The binder covers a largely helical surface on the GST C-terminal domain of probable maleylacetoacetate isomerase 2 from Drosophila melanogaster, where leucines and tryptophans form an oily patch bordered by charged residues. All structures and outcomes here are computed predictions, plausible but untested by experiment.

Target sequence: DVHKRAKVREIVEIICSGIQPLQNLIVLIHVGEEKKKEWAQHWITRGFRAVEKALSTSAGKYCVGDEISMADCCLVPQVFNARRFHVDLRPYPIILRIDRELESNPAFRAAHPSNQPDCPP

Starting 64-residue minibinder: MDYEKFVKEFTKFAKEEGFESDERLEKLFETAKQVVEGLQDIESDEELIDFIKDFLKQAKKFFN

The binder's second helix lies along target Pro21, Leu22 and Leu25, while its third reaches target Trp39, His42 and Trp43. Each design edits the baseline, the best binder so far.

With F55E, the binder likely ranks below the baseline. Phe55, on its third helix, rests against target Leu22, Leu25, Trp39 and Trp43, whereas the glutamate variant cannot be placed reliably. Burying a charge among those nonpolar groups is probably costly, and Phe55 stays.

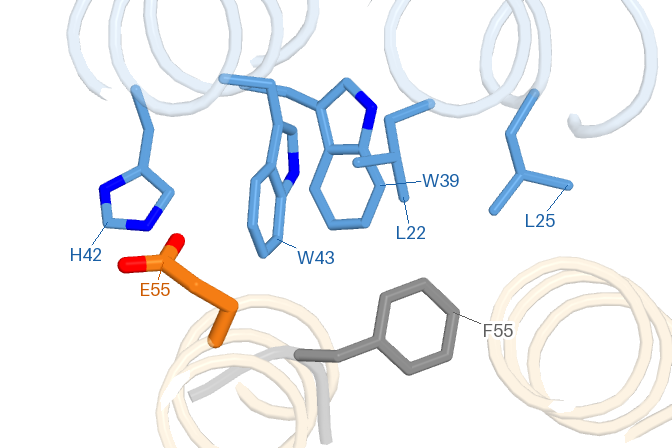
F55E laid onto the baseline pose, with the old side chain gray, the new one orange, and target Leu22, Leu25, Trp39 and Trp43 blue. In every panel, a dashed line is a polar contact in that particular model; a bond that most other predictions lack is treated as absent in the text.

The binder bearing Q40L is predicted to stick about as well as the baseline. Gln40, in the loop after the second helix, hydrogen-bonds to target Glu13, while leucine finds no lasting partner. That bond seems to contribute little, and the edit is not kept.

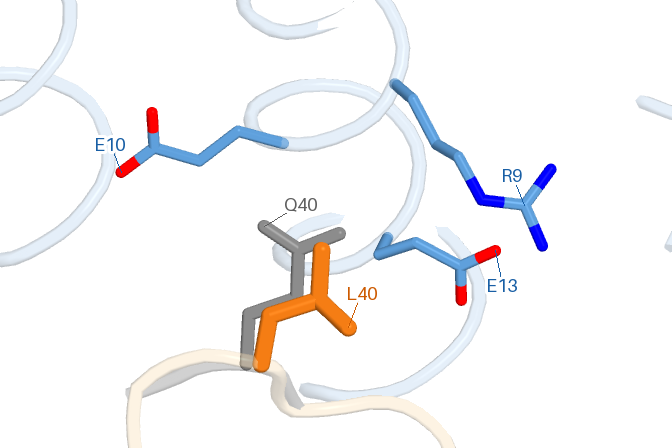
Q40L near target Arg9, Glu10 and Glu13.

With G38A in place, modelled binding is stronger. The second helix's Gly38 only grazes target Glu13 and Ser17, but alanine settles against Ser17. The added methyl may fill a gap and steady the helix, though contacts also shift along the third helix. This design becomes the baseline.

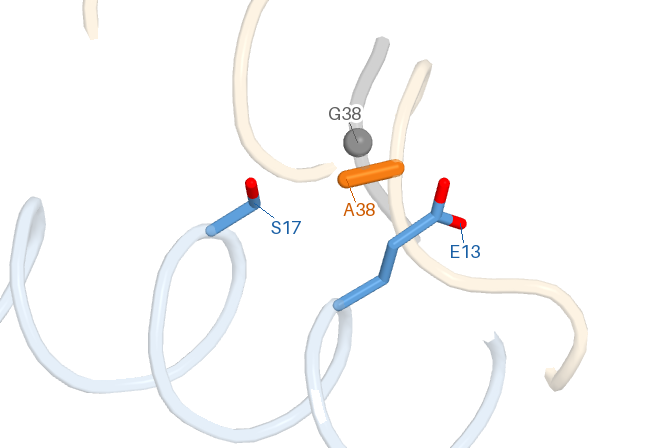
G38A beside target Glu13 and Ser17.

The T31I variant should bind less tightly than the baseline. Thr31, on the second helix, nestles among target Pro21, Leu22 and Leu25. Isoleucine might seem suited to these nonpolar neighbours, yet the pose becomes uncertain, perhaps through added bulk or the missing hydroxyl. Threonine stays.

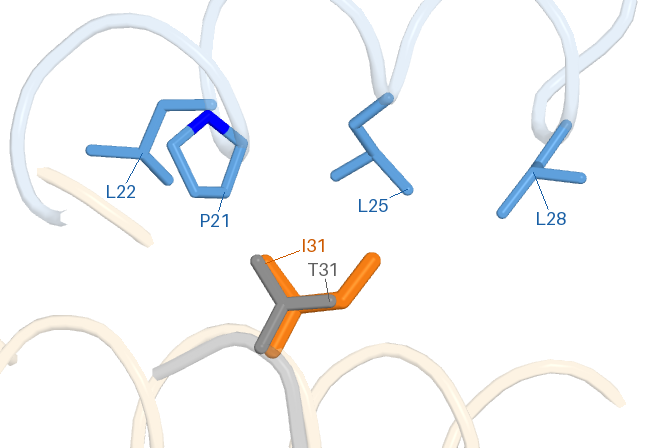
T31I among target Pro21, Leu22, Leu25 and Leu28.

R24D yields a binder expected to grip far less firmly. Arg24, early in the second helix, leans on target Leu28, and with aspartate no dependable pose emerges. Arginine's long carbon chain may suit leucine better, but this contact hardly explains so large a loss. The edit is dropped.

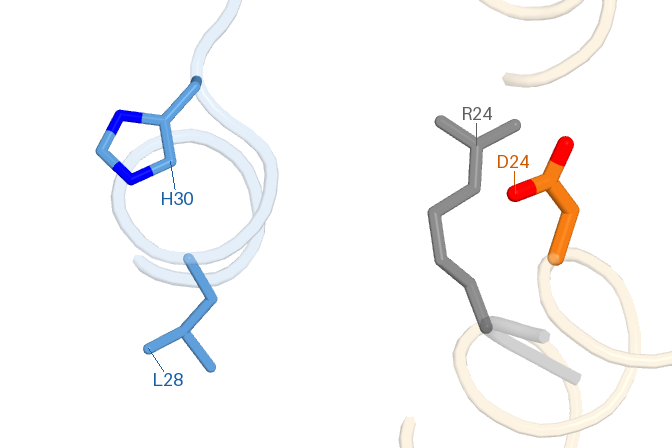
R24D near target Leu28 and His30.

For the D54E variant, predicted affinity declines. Asp54, on the third helix, hydrogen-bonds to target His42. Glutamate keeps the charge but adds a carbon, and the docking becomes doubtful. The extra reach may fit poorly among its present neighbours, and aspartate remains.

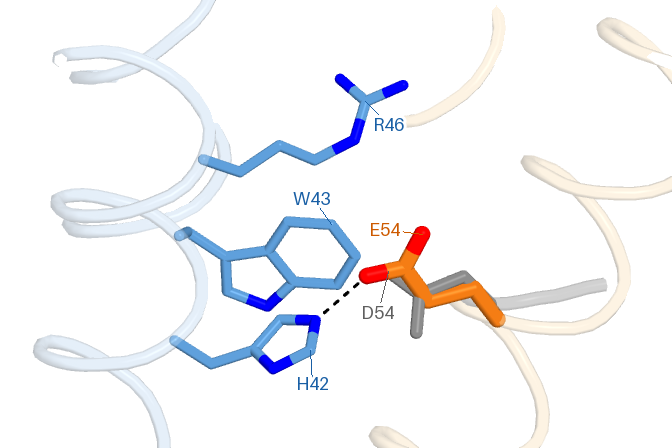
D54E beside target His42, Trp43 and Arg46.

With Q58P, the binder likely ranks far below the baseline. Its Gln58 lies against target Trp39, His42 and Trp43, while the variant has no convincing placement. Proline lacks a backbone amide hydrogen and probably distorts the third helix. Glutamine stays.

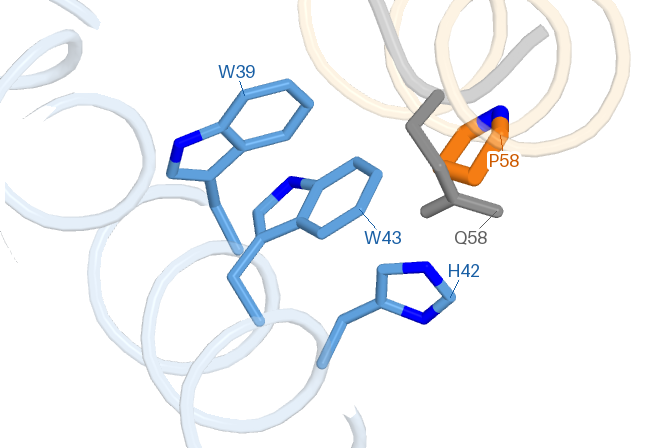
Q58P facing target Trp39, His42 and Trp43.

The binder bearing V35F is expected to stick about as well as the baseline. Val35, on the second helix, touches target Gly18 and Leu22, and phenylalanine also reaches Ile19, Trp43 and Arg46. Meanwhile, binder Phe51 loses target Leu22 and Arg46, so gains and losses may cancel. The baseline stands.

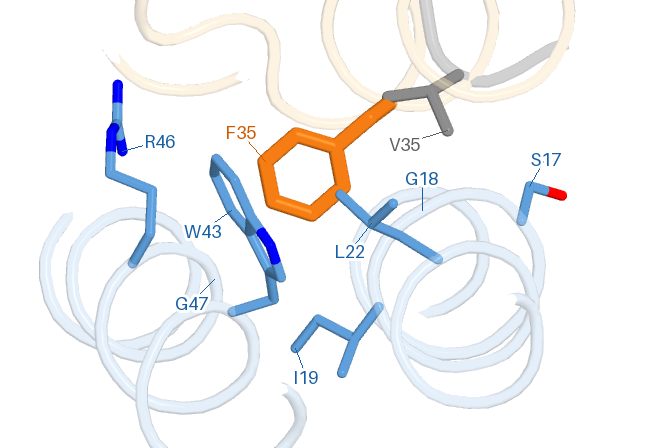
V35F with target Gly18, Ile19, Leu22, Trp43 and Arg46.

With A38E in place, computed binding is weaker. Binder Ala38 sits against target Ser17, and glutamate leaves the complex poorly defined. The longer, acidic side chain may be crowded or repelled by target Glu13. Alanine is retained.

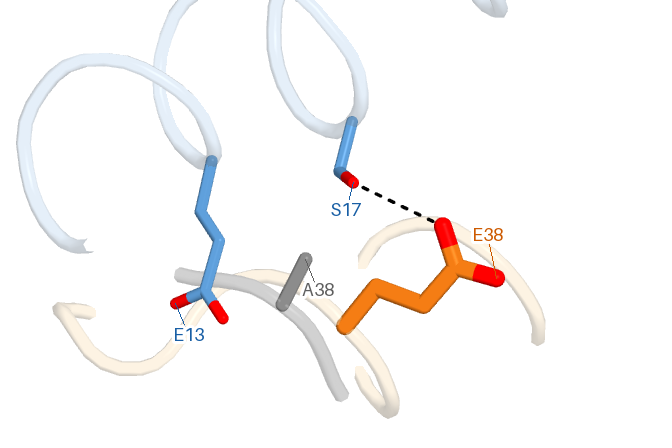
A38E beside target Glu13 and Ser17.

The F51V variant should bind far less tightly. Phe51, on the third helix, spans target Leu22, Trp43 and Arg46, but valine gives no trustworthy pose. It is probably too short to cover that surface, and it suits helices less well. The edit is discarded.

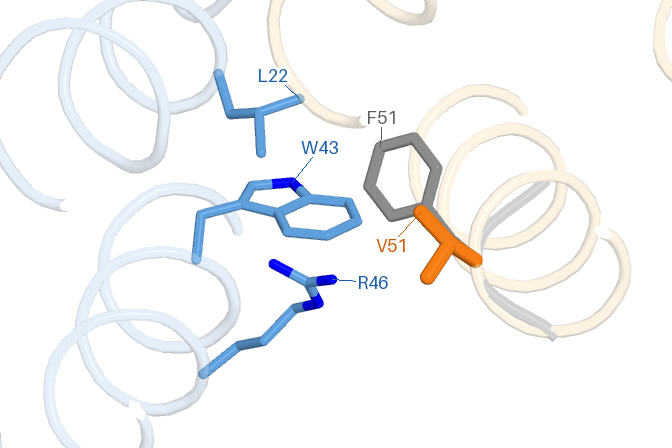
F51V laid onto the baseline pose, with target Leu22, Trp43 and Arg46.

F51W yields a binder predicted to grip less firmly. Tryptophan keeps target Leu22 and Trp43 but gives up Arg46, which forms salt bridges with binder Asp50 and Asp54. Binder Thr31 also loses target Pro21 and Leu22, suggesting that the larger ring disturbs nearby packing. Phenylalanine stays.

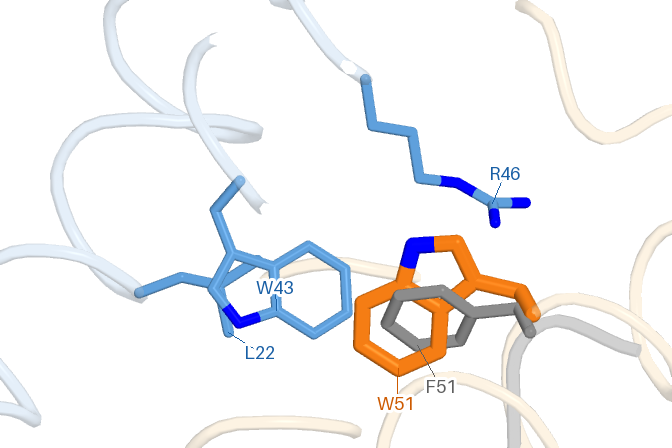
F51W against target Leu22, Trp43 and Arg46.

For the D54L variant, modelled affinity declines sharply. Leucine cannot reproduce aspartate's hydrogen bond to target His42, and the binder's position becomes unclear. This spot seems to need a polar partner, and the edit is dropped.

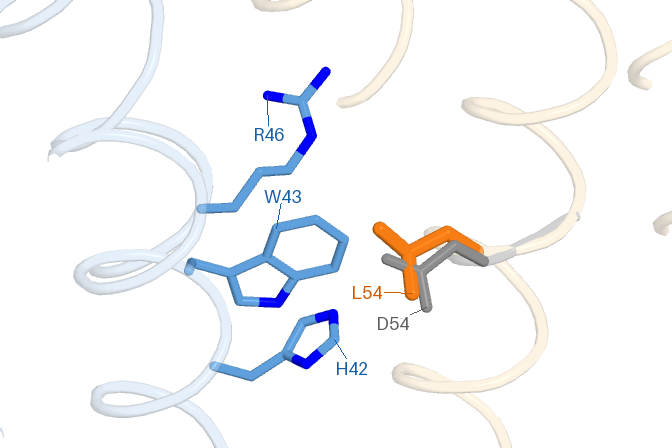
D54L laid onto the baseline pose, with target His42, Trp43 and Arg46.

With T31F, the binder likely ranks far below the baseline. Threonine fits against target Pro21, Leu22 and Leu25, whereas phenylalanine gives no reliable arrangement. Together with the milder loss from isoleucine, this suggests limited room. Binder Thr31 remains.

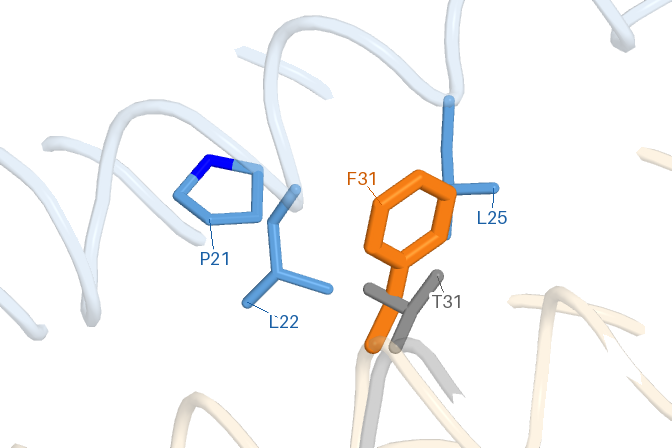
T31F among target Pro21, Leu22 and Leu25.

The binder bearing D54E and Q58L is predicted to stick about as well as the baseline. Its Glu54 keeps the hydrogen bond to target His42 and presses against His42 and Trp43. Its Leu58 covers target Trp39, His42 and Trp43, as glutamine does. Since D54E alone fares worse, leucine apparently compensates for it. Neither edit is kept.

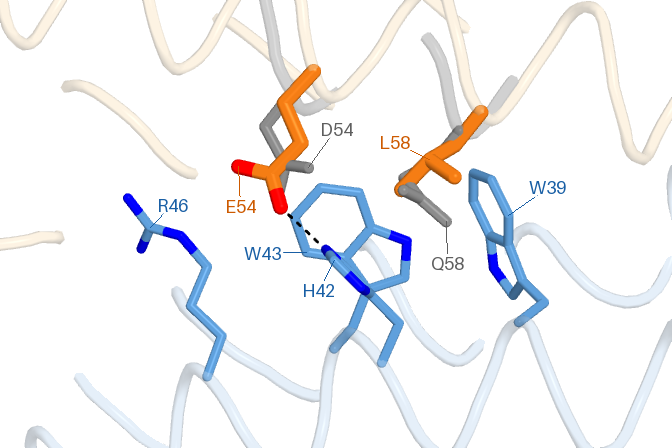
D54E and Q58L beside target Trp39, His42, Trp43 and Arg46.

With L39M and Q40S in place, predicted binding is far stronger. In the binder's loop, Met39 meets target Ile14 and Gly18 just as leucine does. Gln40 has no stable partner in the baseline, whereas Ser40 hydrogen-bonds to target Glu10. That bond and methionine's flexibility could each help, but their contributions cannot be separated. Both edits join the baseline.

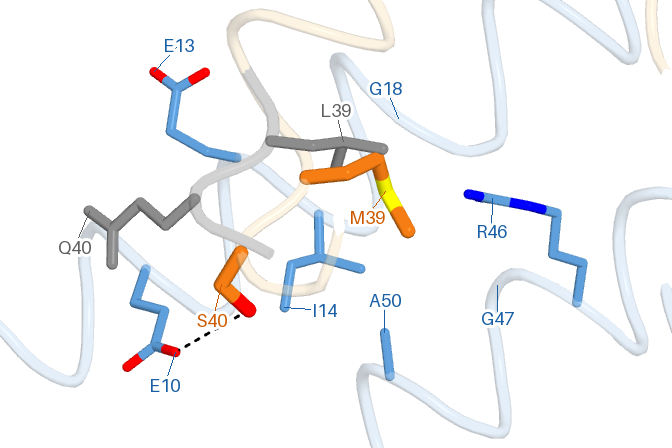
L39M and Q40S near target Glu10, Ile14 and Gly18.

The V35S variant is expected to bind more tightly. Serine retains valine's contacts with target Gly18 and Leu22 and adds a hydrogen bond to the Gly18 backbone. Glycine leaves its backbone accessible, which probably suits a small hydroxyl-bearing partner. Nearby, binder Met39 trades target Ile14 for Gly47, and binder Asp41 reaches target Ala50. The edit is carried forward.

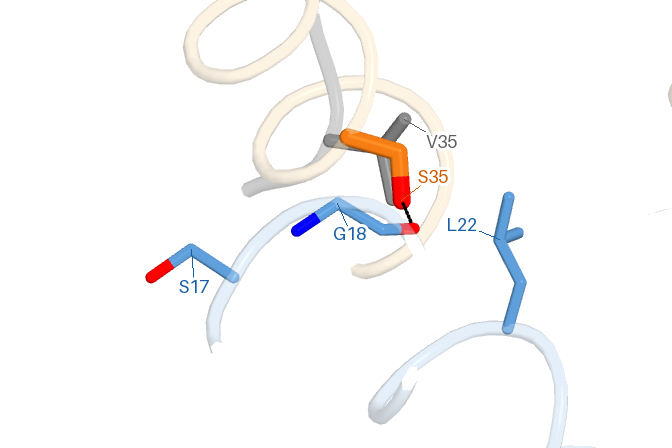
V35S beside target Ser17, Gly18 and Leu22.

Y3E with F62L yields a binder modelled to grip about as firmly as the baseline. Position 3, on the first helix, makes no lasting target contact either way. On the third helix, Leu62 keeps phenylalanine's contacts with target Lys35 and Trp39 and exchanges Glu38 for Val31. A ring seems dispensable there, but neither edit is adopted.

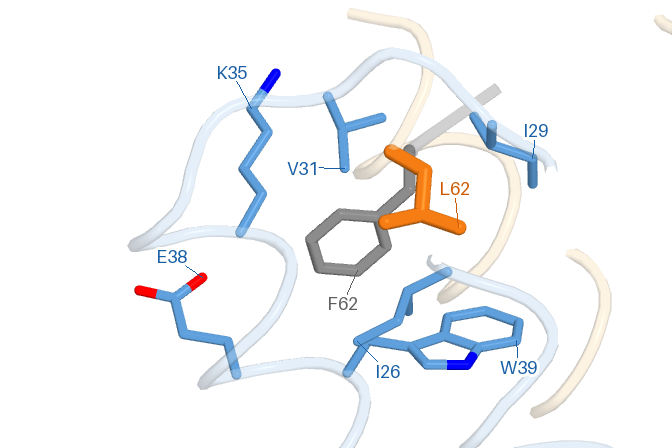
F62L near target Val31, Lys35, Glu38 and Trp39.

For the variant with Y3E and S21P, computed affinity falls steeply. Neither binder position holds a target contact before or after, so contacts do not explain the result. Because Y3E is tolerated alongside F62L, proline may be straining the loop before the second helix, though neither edit is tested alone. Both are dropped.

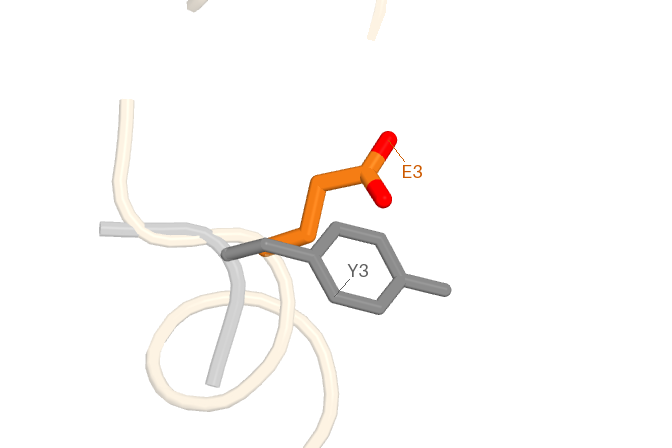
Y3E, with no target residue close enough to draw.

The best design carries V35S, G38A, L39M and Q40S, and is predicted to bind far better than the starting binder, with a confidently modelled interface.

Final sequence: MDYEKFVKEFTKFAKEEGFESDERLEKLFETAKQSVEAMSDIESDEELIDFIKDFLKQAKKFFN

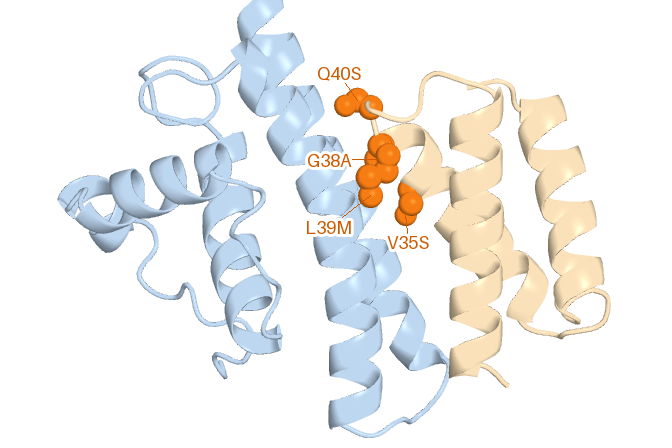
The final complex, with the target pale blue, the binder pale orange and the side chains changed from the start as orange spheres.

The predictions favor a binder that covers target Leu22, Leu25, Trp39 and Trp43 with large nonpolar side chains, notably phenylalanines at 51 and 55. Binder Phe62 and Phe63 extend that cover, and leucine appears acceptable at 62. Beside this patch, target His42 is best served by a hydrogen-bonding acid at binder position 54, either aspartate with Gln58 or glutamate with Leu58.

Where the second helix approaches the target, the predictions favor small binder residues: threonine at 31, serine at 35 and alanine at 38. In the following loop they favor Met39 paired with Ser40, and in the final model binder Asp41 forms salt bridges with target Arg46 and Arg49, as binder Glu43 does with target Lys53. They disfavor acids at binder positions 24, 38 and 55, extra bulk at 31, valine or tryptophan at 51, leucine at 54, and proline at 58 and possibly 21.